The starting design was an antibody Fv directed against a DUF861 domain-containing protein from Alphaproteobacteria. All structures and binding effects described here were predicted by computation, and none was measured.

Target sequence: MTETRLDYERDGTTYVGEWAADVGAWRVHYDEWEFCHVLEGVCELTPDGGAPQRYTAGDSFVIEPGFSGVWRVVEPMRKRFVVRIG

Starting design: VH: QVQLVQSGGEVKKPGASVKVSCKASGYLSRSVSISWVRQAPGQGLEWMGWIYVRNDETNYEQKFQGRVTMTTDTSTGTAYMELRSLTSDDTAVYYCARAVNIDSPHLLGFGMDVWGQGTTVTVSS VL: DIQLTQSPDSLAVSLGERATINCKSSQSLLSEGQRINLLAWYQQKPGQPPKLLIYWANFRRSGVPDRFSGSGSGTDFTLTISSLQAEDVAVYYCQQILSDRYTFGGGTKVDIK

Computed backbone of the complex, before any changes:
Amino acid sequence: MTETRLDYERDGTTYVGEWAADVGAWRVHYDEWEFCHVLEGVCELTPDGGAPQRYTAGDSFVIEPGFSGVWRVVEPMRKRFVVRIG
Amino acid sequence: QVQLVQSGGEVKKPGASVKVSCKASGYLSRSVSISWVRQAPGQGLEWMGWIYVRNDETNYEQKFQGRVTMTTDTSTGTAYMELRSLTSDDTAVYYCARAVNIDSPHLLGFGMDVWGQGTTVTVSS
Amino acid sequence: DIQLTQSPDSLAVSLGERATINCKSSQSLLSEGQRINLLAWYQQKPGQPPKLLIYWANFRRSGVPDRFSGSGSGTDFTLTISSLQAEDVAVYYCQQILSDRYTFGGGTKVDIK
């Protein structure tokens, strides 16, 4: 289960909000740019052909357009995000 | 800002085909779909289908399946909709509209936030 | 397919008064995995393409006046114009975006009484 709360949108290109999720994993392919700041929990992002990258509460990271791999929630988590499509 | 500019109006005879273009005049992210929506005179909005820019995946409304083809040309930022075997019931304004689709983990569509100006297609004997 | 039924078909409201438009879905639009109602509202003025006002049932798009609000959950949704202005004369449509096969409501024409 996931939950998204959108707090801000501008011109259909910039979206700001919070996302929460229970333990799980998803294959993803990003055409968008995303900034993440982890509020709670633990996630791992594993690029195709690469090693898992682990993030915990207080960490910030950017997902660049073209990322392809696995989004894994290791411990139930919440994050702030900024997504840009364009 | 993204703007969608459509090709000009057309008059067609029954049995003909029409191909409408929809050109983005700004950056068109691959995280969008382009929907085609038509509106007959005095009628409501009718969704015809969408094409996802990332992979050209299409989904057509049942009544248009077999008569419609939606394509994109990413090098020009242009989407196309071709409707074949036209009848007078196809007389309408045809709109393209983009919808943002953010995949997992956030999901999903935010509605059709940018619309083209519309292309009038008149089918008459 | 998900059917959307709007009511009323048309509505006449005095300037400055409240306009209320209803949209009923044949099945729940609440995304179980996301807990978001995947319902959008559009305004269409004569001779113009539709304009997105609200998505996720109640999120007002940037640039949309505060007098527009959306509410509801599951199968029953409402668009409210709290104080009708002359420029709000239009046809309003709901749309579901839960299914891969999008559908629109039949529209509600709003006029000044």

Residues are numbered sequentially along each chain, without an antibody numbering scheme. CDR-H3 lay against a largely aromatic surface of the target's strands, with heavy V100, I102 and F110 around target Y15, heavy P105 among three tryptophans, and heavy H106 hydrogen bonded to target E34 and K79. Heavy R30 and R54 formed salt bridges with D31 in a target loop. The light chain lay along the target's N-terminal segment, from T2 to D11. Each design was made from the best one so far, called the template.

## Design 1: heavy P105V

The replacement heavy P105V left predicted affinity about the same. Proline had rested against target W19, W26 and W71. Valine kept W19 and W71, lost W26, and made a hydrogen bond to W19 through its backbone. One compact nonpolar residue apparently served as well as the other, and the starting design remained the template.

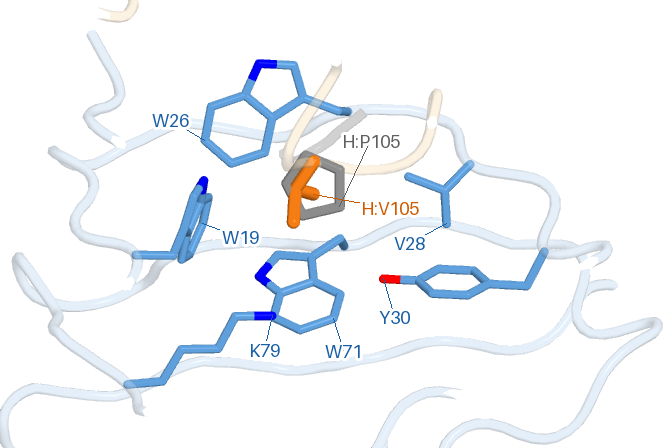
Heavy P105V, with the old side chain in gray, the new one in orange and target residues, including W19, W26 and W71, in blue. Dashes in these pictures mark polar contacts in a single prediction; the discussion ignores those that don't recur across predictions.

## Design 2: heavy D103Q

With heavy D103Q, predicted affinity increased. This CDR-H3 aspartate had only grazed target H29 and E32, whereas the glutamine's backbone formed a hydrogen bond with E32. Heavy Y27 also gained a hydrogen bond to the backbone of target G86. Removing a negative charge beside a glutamate probably let the loop settle more favorably. This design became the template.

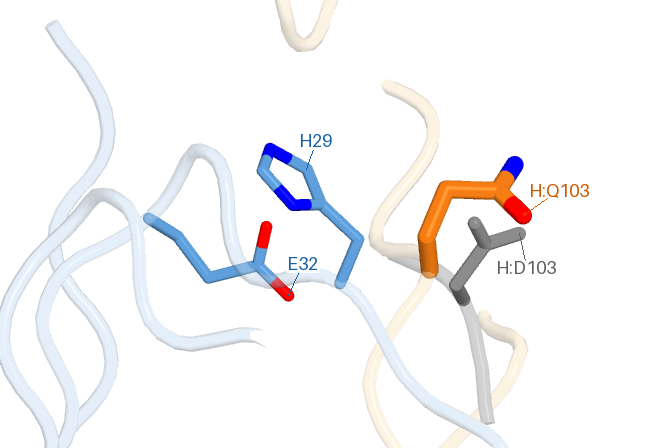
Heavy D103Q beside target H29 and E32.

## Design 3: heavy F110M

Heavy F110M was predicted to impair binding and was not kept. Both side chains lay against target Y15, but with methionine, heavy V100 lost its own contact with that tyrosine. Contacts with target T4 and Y8 were also lost, despite gains elsewhere in CDR-H3. A rigid ring may organize the packing around Y15 better than a flexible chain.

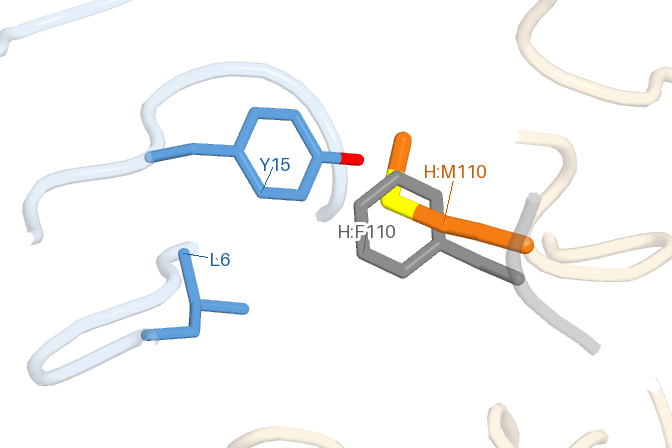
Heavy F110M with target L6 and Y15.

## Design 4: heavy S31R and light S62G

Predicted affinity was far lower when heavy S31R was combined with light S62G. In the template, heavy S31 in CDR-H1 sat against target I85, and the backbone of light S62 in CDR-L2 bonded to target E9. The new design could not be placed reliably on the target, so neither replacement could be singled out, and both were dropped.

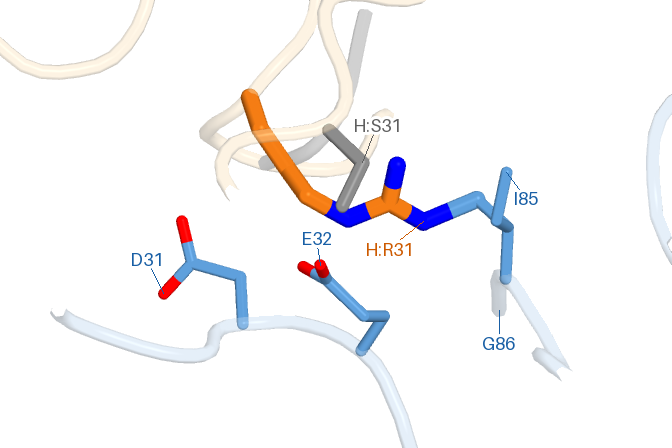
Heavy S31R near target D31, E32, I85 and G86.

## Design 5: heavy R54Q and L108F

Together, heavy R54Q and L108F were predicted to diminish binding, leaving the template as it was. In CDR-H2, arginine had contacted target H29 and formed a salt bridge with D31, while the neutral glutamine merely brushed H29. In CDR-H3, phenylalanine failed to maintain leucine's contact with target T4. The missing charge pair was a plausible cause, although its effect was not isolated.

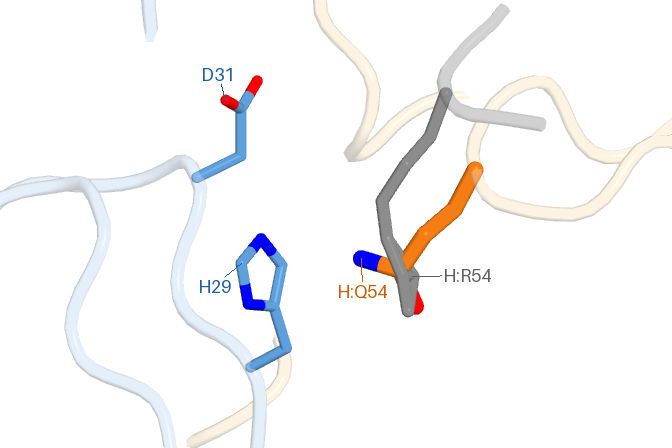
Heavy R54Q with target H29 and D31.

## Design 6: heavy S31Y

Heavy S31Y alone decreased predicted affinity sharply and was discarded. Serine had fitted against target I85, but the tyrosine design had no dependable binding geometry. Here the loss could be assigned to one position, which suggested that this site had little room for a large ring.

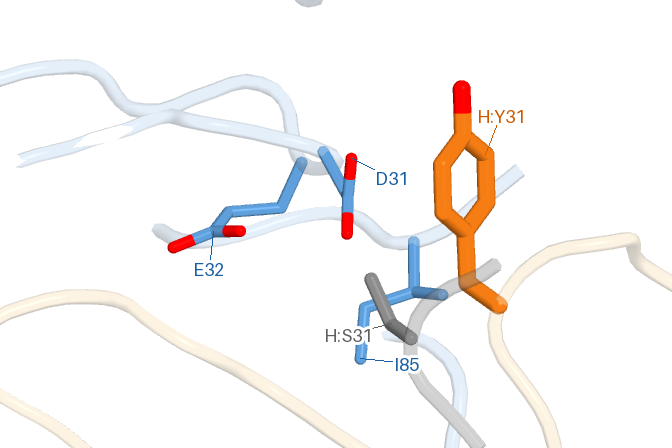
Heavy S31Y near target D31, E32 and I85.

## Design 7: heavy S31D and P105I

The pair heavy S31D and P105I was predicted to impair binding severely and was not retained. In the template, the serine touched target I85 and the proline touched target W19, Y30 and W71. The new complex was too uncertain for contacts to be assigned. Aspartate may have been repelled by target D31 and E32, though crowding by isoleucine could also have contributed.

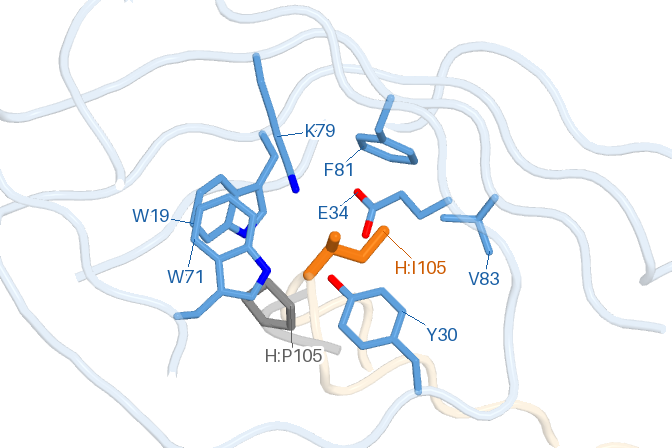
Heavy P105I among target residues including W19, Y30 and W71.

## Design 8: heavy S31G and F110H

With heavy S31G and F110H, predicted affinity was much lower, and the template stood. The original residues had met target I85 and Y15, respectively, and no reliable arrangement emerged without them. Glycine removes a side chain and loosens the backbone, while histidine is more polar than phenylalanine. Either change might have disturbed the fit.

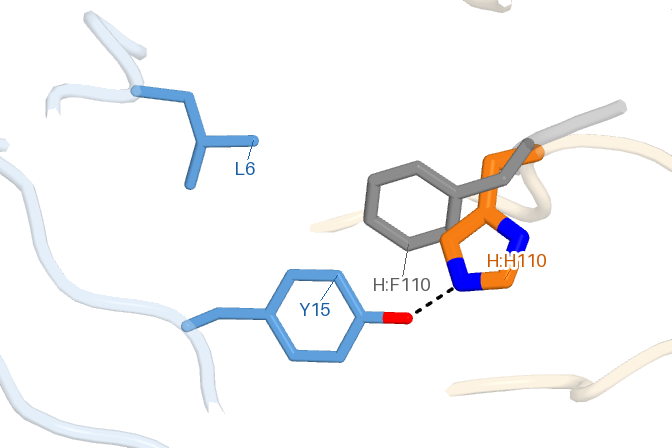
Heavy F110H with target L6 and Y15.

## Design 9: heavy P105T

Heavy P105T made no clear difference to predicted affinity and was not carried forward. Proline's close contacts with target W19, Y30 and W71 gave way to glancing ones with W19, Y30 and K79. Heavy S31 regained a hydrogen bond to target E32 seen in the starting design, which may have offset the looser packing.

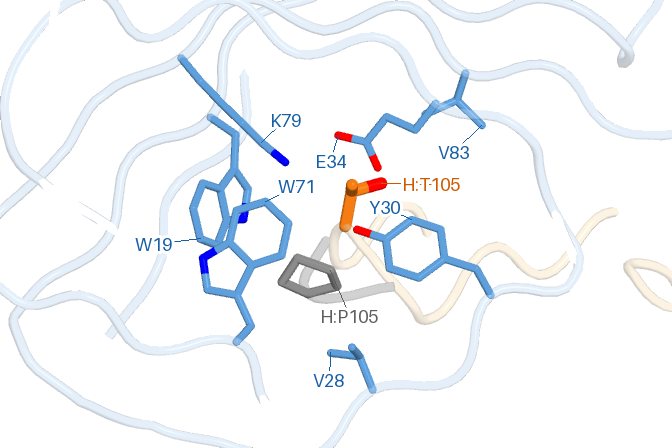
Heavy P105T among target residues including W19, Y30, W71 and K79.

## Design 10: light R35N

Predicted affinity was essentially unchanged by light R35N, so the template kept its arginine. That CDR-L1 residue had lain against target M1 and formed a salt bridge with E3, whereas asparagine scarcely reached T2 and E3. The bridge seemed to contribute little, perhaps because charge pairs near a chain end are often exposed to water.

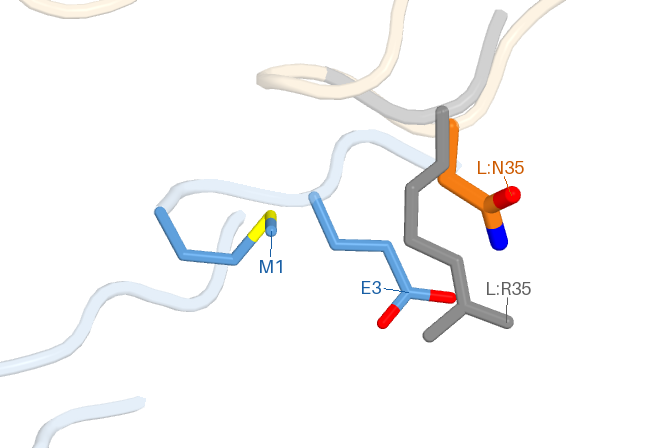
Light R35N beside target M1 and E3.

## Design 11: light G33E

Light G33E was predicted neither to improve nor to impair binding and was not adopted. The glycine backbone in CDR-L1 had hydrogen bonded to target T2, while glutamate made only marginal contact with M1 and T2. Light S62 gained a hydrogen bond to the backbone of target D11, possibly in compensation.

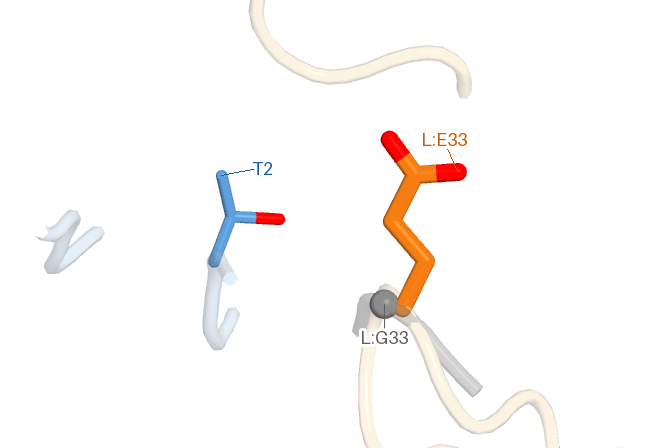
Light G33E beside target T2.

## Design 12: heavy P105V and L107Y

Combining heavy P105V with L107Y was predicted to boost binding, and both entered the template. Valine preserved proline's contacts with target W19 and W71 and exchanged Y30 for V28, while heavy S31 recovered its hydrogen bond to target E32. Neither leucine nor tyrosine at heavy position 107 touched the target consistently. Because P105V had been neutral in the starting design, the tyrosine or the combination may have been responsible, but the templates differed and L107Y was never tested alone.

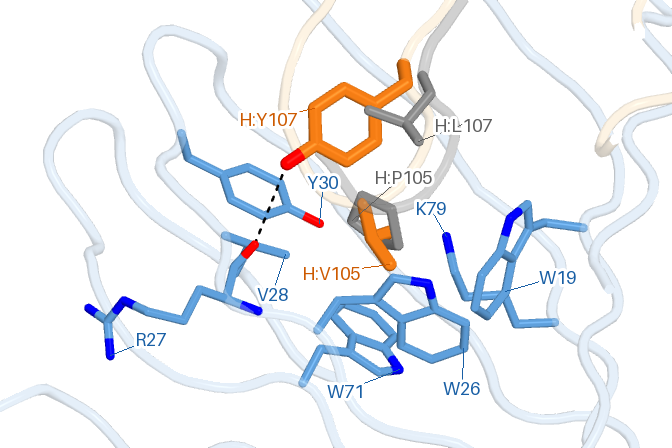
Heavy P105V and L107Y with target residues including W19, R27, V28 and W71.

## Design 13: heavy Y52K and G109R

Predicted affinity was higher with heavy Y52K and G109R, and this design became the template. Neither position, in CDR-H2 and CDR-H3 respectively, held a stable contact with the target before or after, although light W56 gained one with target T4. The contacts did not readily explain the result. Added positive charge may have complemented the acidic target at a distance.

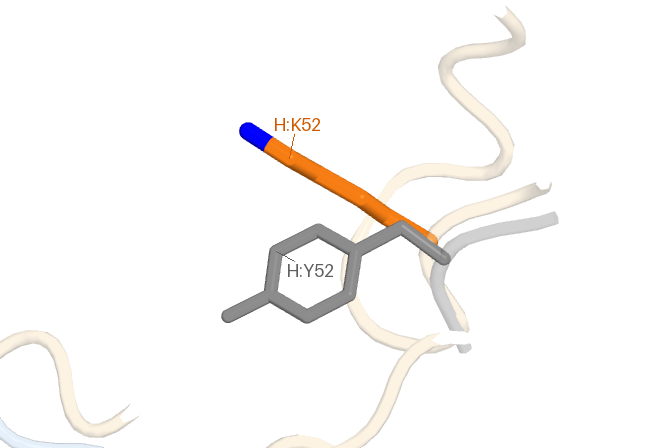
Heavy Y52K, with no target residue close enough to be drawn.

## Design 14: heavy S29A and V100L

Heavy S29A with V100L greatly decreased predicted affinity, and neither was kept. At heavy position 29 in CDR-H1, both serine and alanine only skimmed the target. Leucine retained valine's contacts with target Y15 and I85 but lost G12. In addition, heavy S31 lost its hold on target E32 and I85, and heavy R98 its hydrogen bond to the backbone of target D11. Either the longer leucine or the missing serine hydroxyl could have shifted these loops.

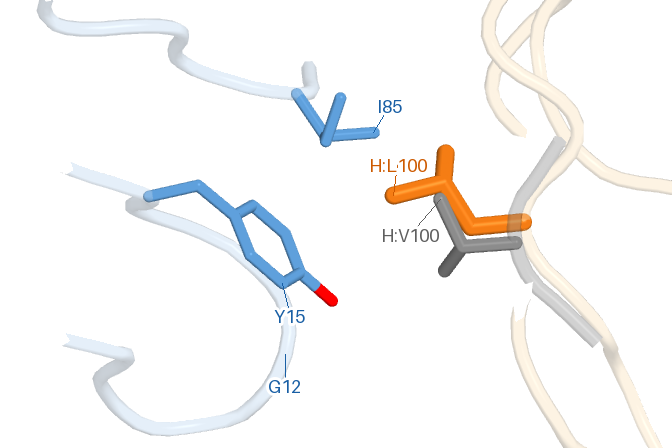
Heavy V100L with target G12, Y15 and I85.

## Design 15: heavy S31F and D113N

Heavy S31F and D113N were predicted to diminish binding markedly, and the template was retained. Phenylalanine lay against target D31, E32 and I85 but could not supply serine's hydrogen bond to E32. Heavy position 113 in CDR-H3 stayed at the margin, near target G12. Heavy Y27 lost its contacts with target G86, and heavy R98 its bond to target D11. A ring displacing CDR-H1 would agree with the S31Y result, although D113N may have shared responsibility.

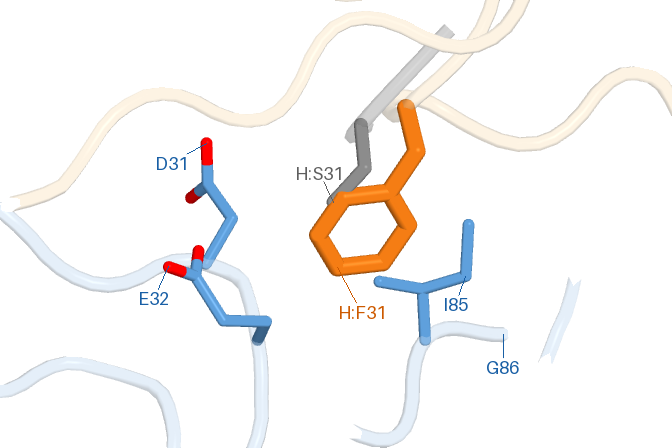
Heavy S31F near target D31, E32, I85 and G86.

## The resulting design and the target's preferences

Design 13 was the best overall, with a predicted affinity far higher than that of the starting design. It carried heavy Y52K, D103Q, P105V, L107Y and G109R, and an unchanged light chain.

Final design: VH: QVQLVQSGGEVKKPGASVKVSCKASGYLSRSVSISWVRQAPGQGLEWMGWIKVRNDETNYEQKFQGRVTMTTDTSTGTAYMELRSLTSDDTAVYYCARAVNIQSVHYLRFGMDVWGQGTTVTVSS VL: DIQLTQSPDSLAVSLGERATINCKSSQSLLSEGQRINLLAWYQQKPGQPPKLLIYWANFRRSGVPDRFSGSGSGTDFTLTISSLQAEDVAVYYCQQILSDRYTFGGGTKVDIK

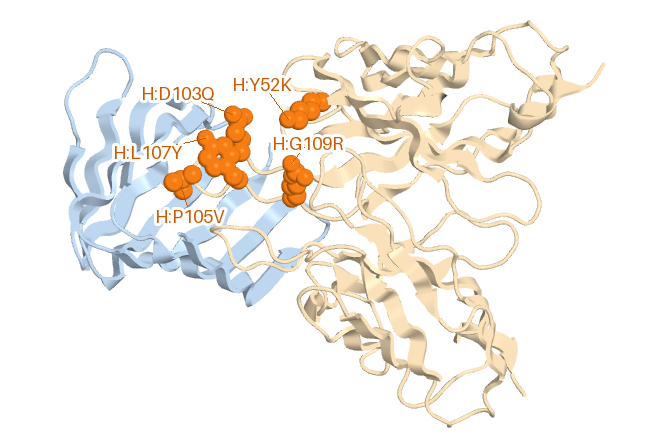
The whole final complex, with the target in pale blue, the binder in pale orange and the side chains that differ from the start as orange spheres.

In the final model, CDR-H3 carried much of the interface. Heavy V100, I102 and F110 gathered around target Y15, heavy V105 met target W19, W26, V28 and W71, and heavy H106 bonded to target E34 and K79. Heavy S104 and Y107 formed hydrogen bonds to the target backbone at H29 and R27, although the tyrosine had shown no stable contact when introduced. Light Y55, W56 and F59 covered target L6.

The predictions favored a compact residue at heavy position 105, where proline, valine and threonine were all tolerated, along with phenylalanine over methionine at 110 and glutamine over aspartate at 103. They also favored keeping heavy S31, small and able to hydrogen bond, beside target E32 and I85. Every design that replaced it had far lower predicted affinity, though only tyrosine was tested alone. Light positions 33 and 35 were more forgiving.

Less certainly, since these replacements came in pairs, the predictions favored retaining heavy V100 and the salt bridge from heavy R54 to target D31, and adding tyrosine at heavy 107 and basic residues at heavy 52 and 109. The features they argued against were bulk at heavy position 31, negative charge beside the target's acidic loop, and weaker packing around target Y15.